Researcher: The target is Beta/Gamma crystallin from Roseateles.

Target sequence: MFRKPYLMIKQLALVAGLVLAASANAQQWDGSNTGQITTIDVTNAENFGFRVYLDGRPLCTNGPAWAYLNGSDSNYKTYVSLLMMARAMDRPVLIYTSKDQYGYCKIGYVSMQG

Starting minibinder: MLDEIVKSLKIYLYKNGKIVRSFTIKPGEATTKRMLDAVDIFVEAVDNFVDEDISVEVETSNGKYRISSKDGDLKFEKIQ

The two are predicted to dock like this:
């Protein structure tokens, strides 16, 4: 069981909403796709446990129709925040992935579009 | 509730007391605790960057629960 703050004081944010455009130029990518997020699938955090689907097309060469993050992945919280915000706002995303040893598409770059 | 496996989870966003958008997260045999860890990341983003309130409905084998946020406070209630 983890503790959650049940009383939070909102900080007044004077800057507009979440807009993140980040370039991850340090990695070679196996694939990319741009589109609306159609499904977010959540399972065990270390079993490819945050998954996004765009339009059914693979997100890396010969990969499944989803791309993933594990809870221990670098920048996990930022990626999850951006992907869920894009889904909530119906904004397209550009996603680049690296193919892992299991043939799955690991998320390594996200850009909220539109 | 936290150790229960989620059957369904839906997120509602409100502005001025009205639903402005909603979407589902598919549970892949995840516990309520696991699902809420992901939702908490999203709630923080909404609180920091968007002037909208969030409600979450979670169904497990033991019933349906509503989780809401108003001015950053989380409220939990069993609704079925």
């Amino acid at each position: 069981m983890f503790r959650k703050p049940y009383l939070m004081i909102k900080q007044l944010a004077l800057v507009a909403g979440l807009v993140l455009a980040a370039s991850a130029n340090a990695q070679q990518w196996d694939g990319s796709n741009t589109g609306q997020i159609t499904t977010i699938d959540v399972t065990n955090a270390e079993n490819f446990g945050f998954r996004v689907y765009l339009d059914g097309r693979p997100l890396c060469t010969n990969g499944p129709a989803w791309a993933y993050l594990n809870g221990s992945d670098s920048n996990y919280k930022t990626y999850v925040s951006l992907l869920m915000m894009a889904r909530a706002m119906d904004r397209p995303v550009l996603i680049y992935t690296s193919k892992d040893q299991y043939g799955y598409c690991k998320i390594g770059y996200v850009s909220m579009q539109g | 509730m936290l150790d229960e496996i989620v059957k369904s989870l839906k997120i509602y966003l409100y502005k001025n007391g009205k639903i402005v958008r909603s979407f589902t997260i598919k549970p892949g045999e995840a516990t309520t605790k696991r699902m809420l860890d992901a939702v908490d990341i999203f709630v923080e983003a909404v609180d920091n960057f968007v002037d909208e309130d969030i409600s979450v409905e979670v169904e497990t084998s033991n019933g349906k629960y509503r989780i809401s946020s108003k001015d950053g406070d989380l409220k939990f209630e069993k609704i079925q």

Modeller: All structures and binding outcomes here are predicted, not measured.

Researcher: The first mutant is V50T, in a binder loop where valine grazes the target's M85 and M89. How does it fare?

Modeller: It is far less likely to bind than the start, by the model, and has no reliable pose. Threonine keeps valine's shape but swaps a methyl for a hydroxyl, which may suit those methionines poorly.

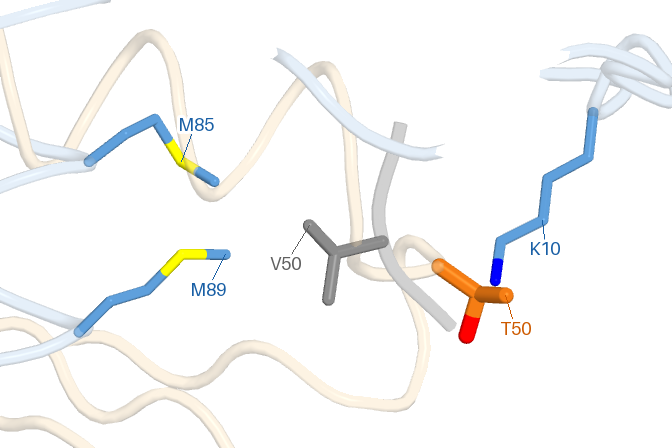
V50T on the earlier pose, with the old side chain gray, the new one orange, and target K10, M85 and M89 blue. In every panel, a dashed line is a polar contact in that particular model; the text follows the consensus of the predictions, so the two can differ.

Researcher: What about F23L? That phenylalanine, on the binder's second strand, rests against target M84, R87 and A88.

Modeller: By the score it is far inferior, and its placement is uncertain. Leucine is still hydrophobic, so the ring's particular size and shape probably matter against this target helix.

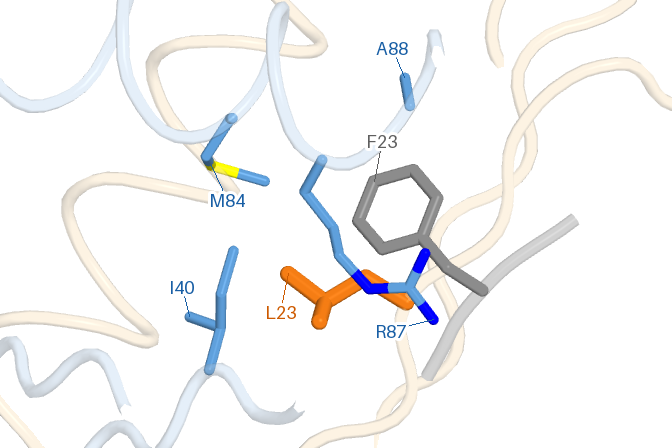
F23L overlaid on the earlier pose, with target I40, M84, R87 and A88.

Researcher: D73E and L74G alter the binder's fifth strand, where D73 brushes target M8 and L74 brushes target Y6.

Modeller: The model finds this mutant much less likely to bind and cannot place it confidently. Such faint contacts explain little, though glycine might destabilize the strand.

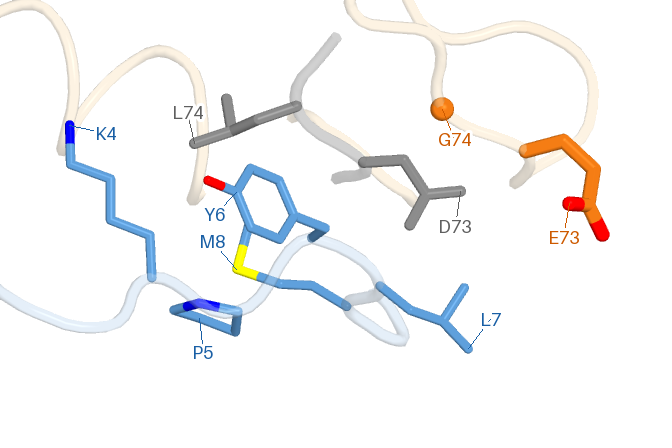
D73E and L74G on the earlier pose, beside target K4, P5, Y6, L7 and M8.

Researcher: And I25V with A38V? I25, on the second strand, lies against target I40, V42 and M84. A38, in the binder's first helix, just reaches target V80 and M84.

Modeller: This pair is far superior by the score and becomes the incumbent, the design that subsequent mutants build on. The pose shifts. V25 keeps target I40 and V42 but leaves M84, while V38 nestles against V42, F50 and M84. The helix may fill hydrophobic space as the strand makes room, but neither replacement can take the credit alone.

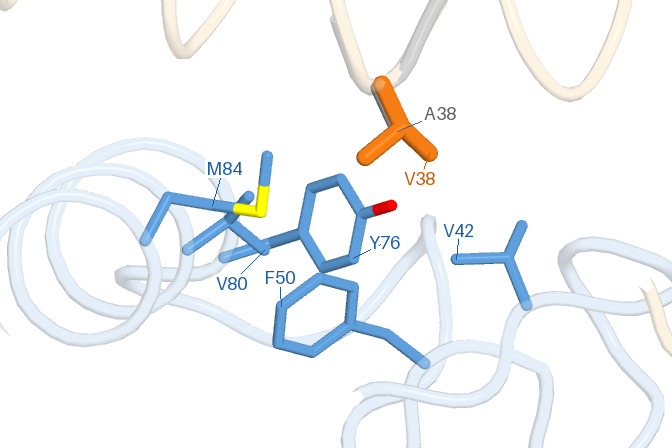
A38V among target V42, F50, Y76, V80 and M84.

Researcher: F49N replaces a phenylalanine in that binder helix with no consistent target contact. What happens?

Modeller: The mutant is more likely to bind, by the model, so N49 joins V25 and V38 in the incumbent. It only skims target M85, which hardly explains the gain. A polar residue may simply suit this spot better than an unused hydrophobic ring.

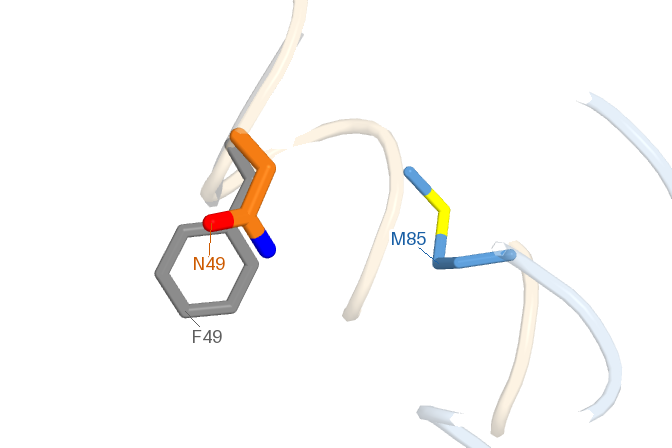
F49N near target M85.

Researcher: Next come R34Y and V50A. The helix residue R34 contacts target V42, N44 and A45, and hydrogen-bonds to Y76 and the backbone of T43 and G49. Binder V50 lightly touches target M85.

Modeller: The result is inferior by the score. Y34 meets target N44 and A45 without those hydrogen bonds, and A50 makes no lasting contact. Binder G28 gains a backbone hydrogen bond to target D41, and binder A30 reaches V42, but these apparently fail to compensate.

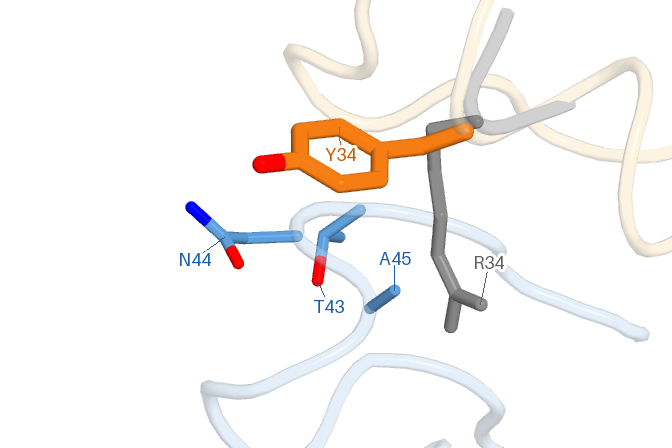
R34Y with target T43, N44 and A45, the old binder overlaid on the new pose.

Researcher: How about A30L, where the binder's loop alanine sits against target T43?

Modeller: Binding becomes far less likely, by the model, and no dependable pose emerges. Leucine may be too bulky beside this target loop.

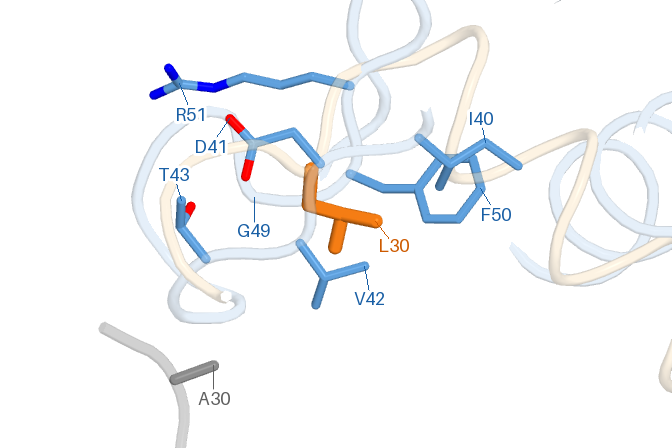
A30L on the earlier pose, amid target I40, D41, V42, T43, G49, F50 and R51.

Researcher: Take F23W with K26N. F23 covers target M84, R87 and A88. K26, on the same strand, touches target T39 and D41 and pairs backbone to backbone with I40 and V42.

Modeller: By the score, that is far inferior. N26 keeps the pairing and hydrogen-bonds to target D41, but W23 loses M84, and binder A45 loses S81. Binder R21 gains a salt bridge to target D90 and a hydrogen bond to A88's backbone. The larger ring may fit badly, although its effect is not isolated.

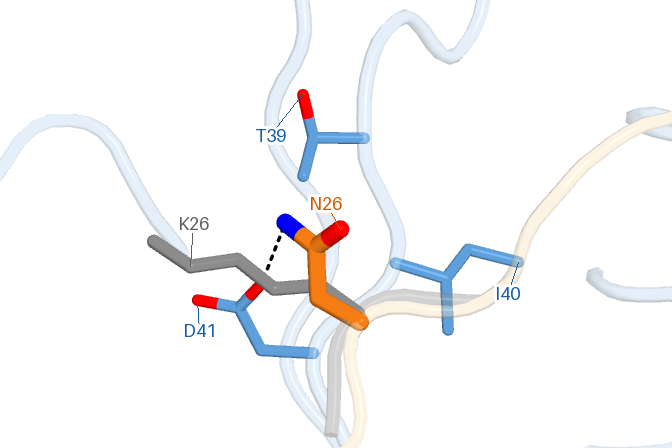
K26N beside target T39, I40 and D41.

Researcher: What of F23Y and V25A, changing that same ring and the binder valine that contacts target I40 and V42?

Modeller: This mutant is much less likely to bind, by the model, and its position is unresolved. Burying a hydroxyl could be costly, and alanine could leave a gap.

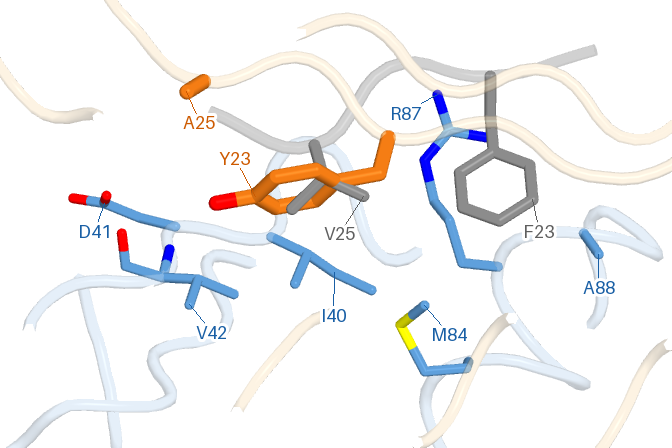
F23Y and V25A on the earlier pose, with target I40, D41, V42, M84, R87 and A88.

Researcher: M35H and N49S both fall in the binder's first helix. M35 leans on target V42, and N49 grazes M85.

Modeller: Together they are far inferior by the score, with no trustworthy pose. Polar histidine may be a poor partner for V42, though serine could also weaken the helix.

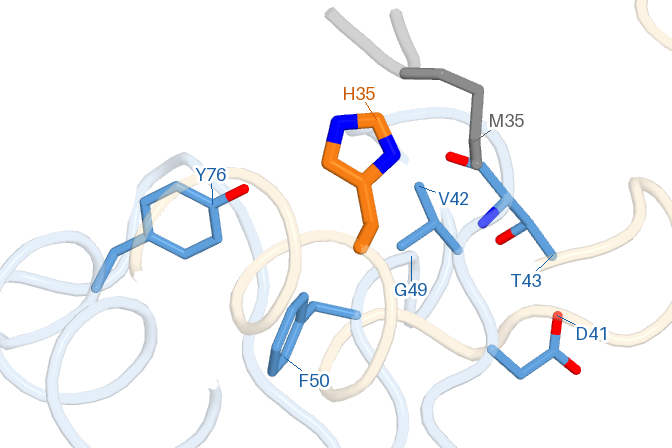
M35H on the earlier pose, with target D41, V42, T43, G49, F50 and Y76.

Researcher: And V25M alone, at the strand position facing target I40 and V42?

Modeller: The model rates it far less likely to bind and settles on no convincing arrangement. A compact, beta-branched residue probably supports the strand and fits here better than long, flexible methionine.

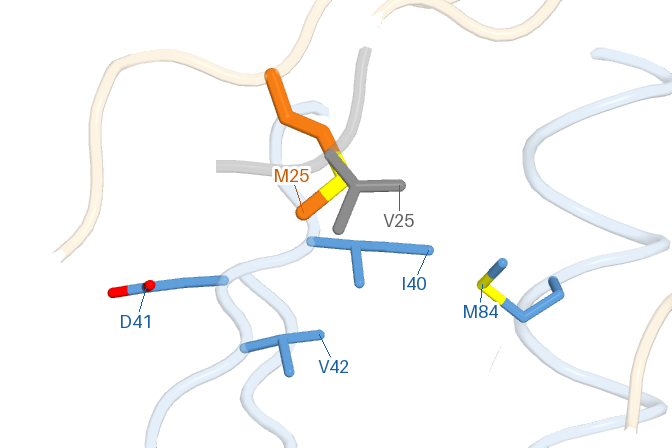
V25M overlaid on the earlier pose, near target I40, D41, V42 and M84.

Researcher: Consider K26R with R34E. K26 lies over target T39 and D41, while R34 hydrogen-bonds to target T43, G49 and Y76.

Modeller: They come out about level by the score, so the incumbent stays. R26 adds a salt bridge to target D41 and a hydrogen bond to Y53. E34 bonds instead to target N44 and the backbone of A45, while binder E29 and A30 pick up target T43 and V42, respectively. The new contacts plausibly offset the lost ones.

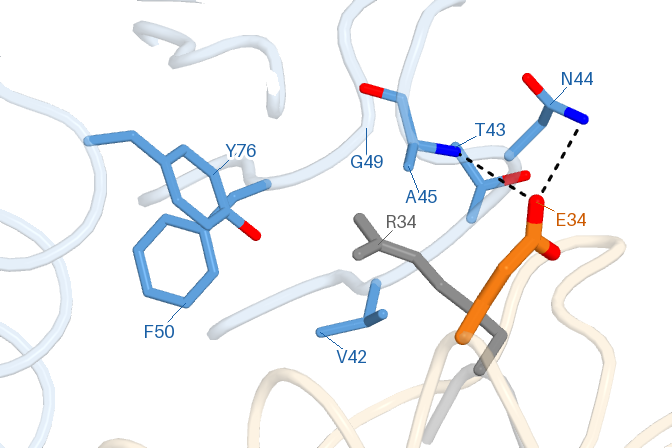
R34E among target V42, T43, N44, A45, G49, F50 and Y76.

Researcher: What if K26E, beside target T39 and D41, accompanies M35F, which faces target V42?

Modeller: That mutant is less likely to bind, by the model. Both positions keep their partners, so the contacts leave the drop unexplained. Glutamate near acidic D41, or a rigid ring against V42, might contribute.

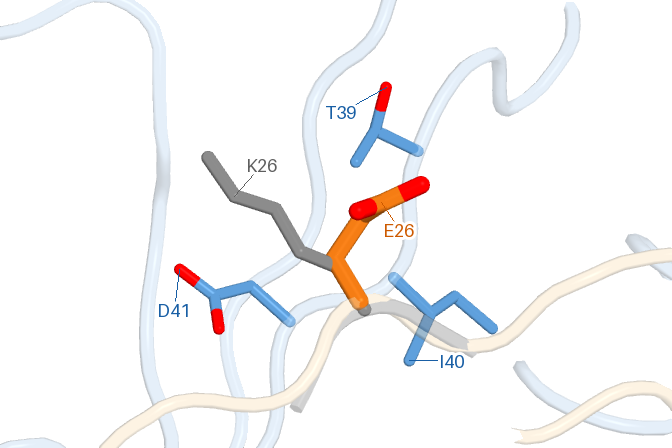
K26E alongside target T39, I40 and D41.

Researcher: Now A30Y and F42I. A30 touches target T43, and F42, in the binder helix, spans target M84, M85 and A88.

Modeller: The score makes this far inferior, and there is no credible pose to inspect. Tyrosine may crowd the loop, as suspected for leucine, while isoleucine may cover the methionines less well.

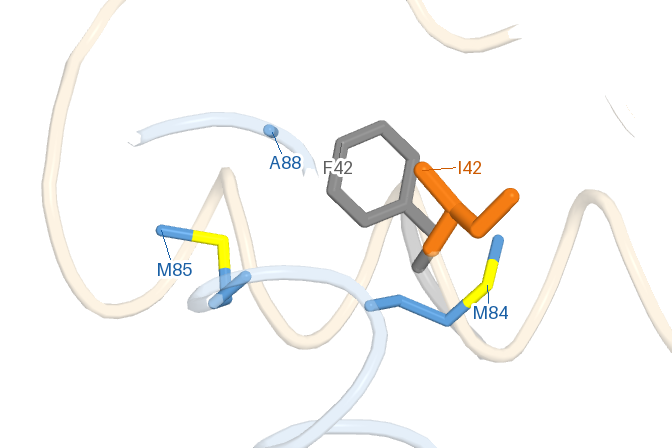
F42I on the earlier pose, facing target M84, M85 and A88.

Researcher: K26R returns, next to target T39 and D41, this time with I41D. The binder's I41 sits in the helix against target Y76, K77, V80 and S81.

Modeller: By the model, binding is far less likely. R26 again forms its salt bridge, but the new aspartate retains only contact with target K77 and a backbone hydrogen bond to S81. Binder V25 loses target I40, and binder A45 loses S81. Placing a charge against Y76 and V80 is the likelier cause.

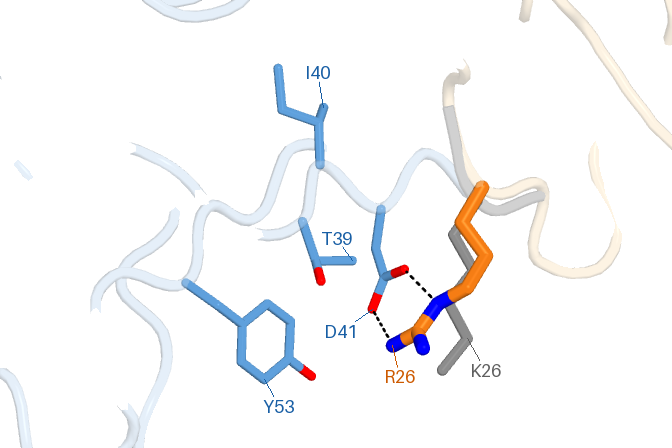
K26R with target T39, I40, D41 and Y53.

Researcher: How does K26N, again by target T39 and D41, do with F42L, at the ring covering target M84, M85 and A88?

Modeller: It is about as likely to bind as the incumbent, by the model, and is not kept. N26 preserves the backbone pairing and hydrogen-bonds to target D41, while L42 holds both methionines. Binder L13 and R21 take up target A88, perhaps compensating, though binder I41 loses Y76 and binder A45 loses S81. This tolerance of N26 points toward tryptophan as the earlier problem.

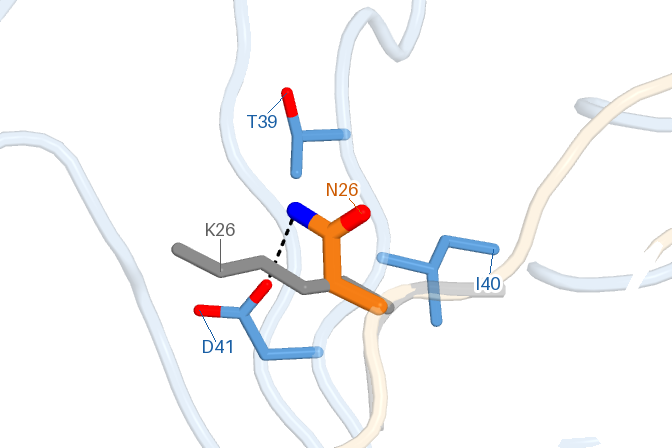
K26N next to target T39, I40 and D41.

Researcher: And A30T, at the binder alanine touching target T43?

Modeller: The score is essentially unchanged, and alanine stays. T30 keeps T43 and adds a hydrogen bond to target N44. Threonine seems small enough to fit, but the extra bond brings no evident gain.

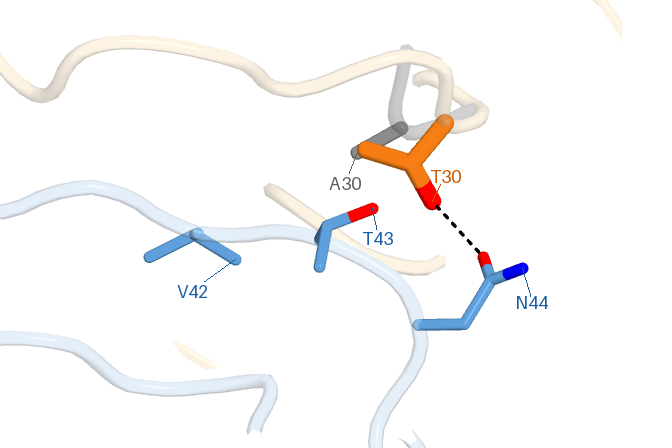
A30T with target V42, T43 and N44, the old binder overlaid on the new pose.

Researcher: F23Q and K26F replace the ring on target M84, R87 and A88 and the lysine on target T39 and D41. What is the outcome?

Modeller: The mutant is far inferior by the score and cannot be placed with confidence. Glutamine probably sacrifices hydrophobic contact with M84, though F26 may share the blame.

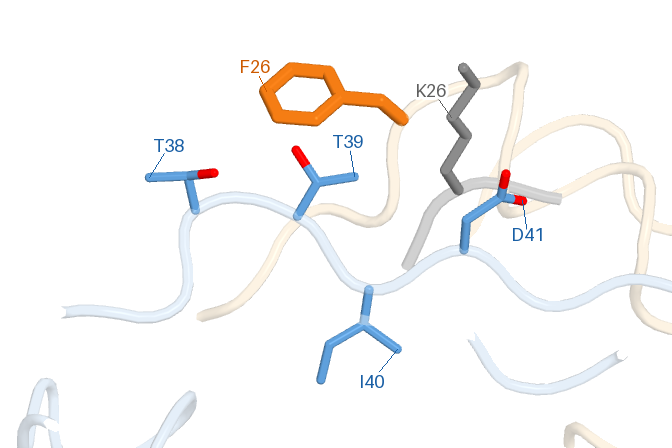
K26F on the earlier pose, beside target T38, T39, I40 and D41.

Researcher: What about K26E with G28K? K26 contacts target T39 and D41, and G28, in the following binder loop, shares a backbone hydrogen bond with target V42.

Modeller: This one is more likely to bind, by the model, and becomes the incumbent. The backbone bonds persist and both new side chains touch target D41, although E26 leaves T39 and binder V25 leaves I40. K28 may balance the neighboring negative charges, but no salt bridge is predicted, and neither replacement appears alone.

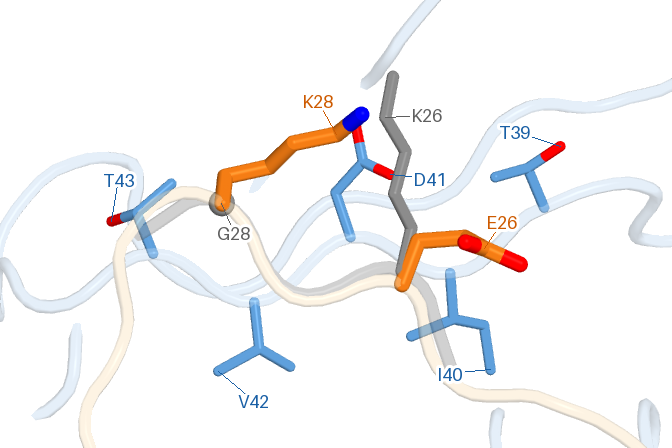
K26E and G28K with target T39, I40, D41, V42 and T43.

Researcher: Which design is best overall?

Modeller: That one, carrying I25V, K26E, G28K, A38V and F49N. It is far superior to the start by the score, with a confidently predicted interface.

Final sequence: MLDEIVKSLKIYLYKNGKIVRSFTVEPKEATTKRMLDVVDIFVEAVDNNVDEDISVEVETSNGKYRISSKDGDLKFEKIQ

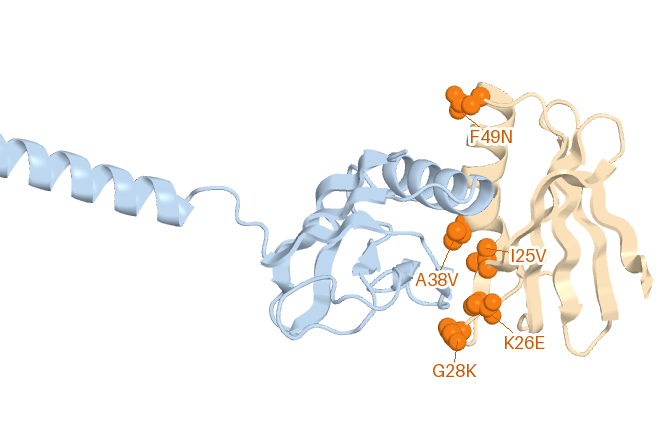
The final complex, with the target pale blue, the binder pale orange, and side chains that differ from the start as orange spheres.

Researcher: So what does this target want from a binder?

Modeller: The predictions favor backbone pairing from binder positions 26 and 28 to target I40 and V42, next to closely fitted hydrophobic side chains. On the strand, that means F23 against target M84, R87 and A88, and compact V25 against V42. On the helix, V38 meets target V42, F50 and M84, M35 meets V42, and I41 covers Y76, K77, V80 and S81. Phenylalanine, or possibly leucine, at binder position 42 covers target M84 and M85.

Polar positions appear more flexible but depend on context. Binder E26 is favored alongside K28, and R34, which bonds to the target's loop, can give way to glutamate alongside R26. Asparagine is preferred to phenylalanine at binder position 49.

The predictions argue against replacing the binder's F23, methionine at 25, bulk at 30, threonine at 50 and, less directly, charge at 41. Extra hydrogen bonds and salt bridges do not appear to rescue a design that loses its main hydrophobic contacts.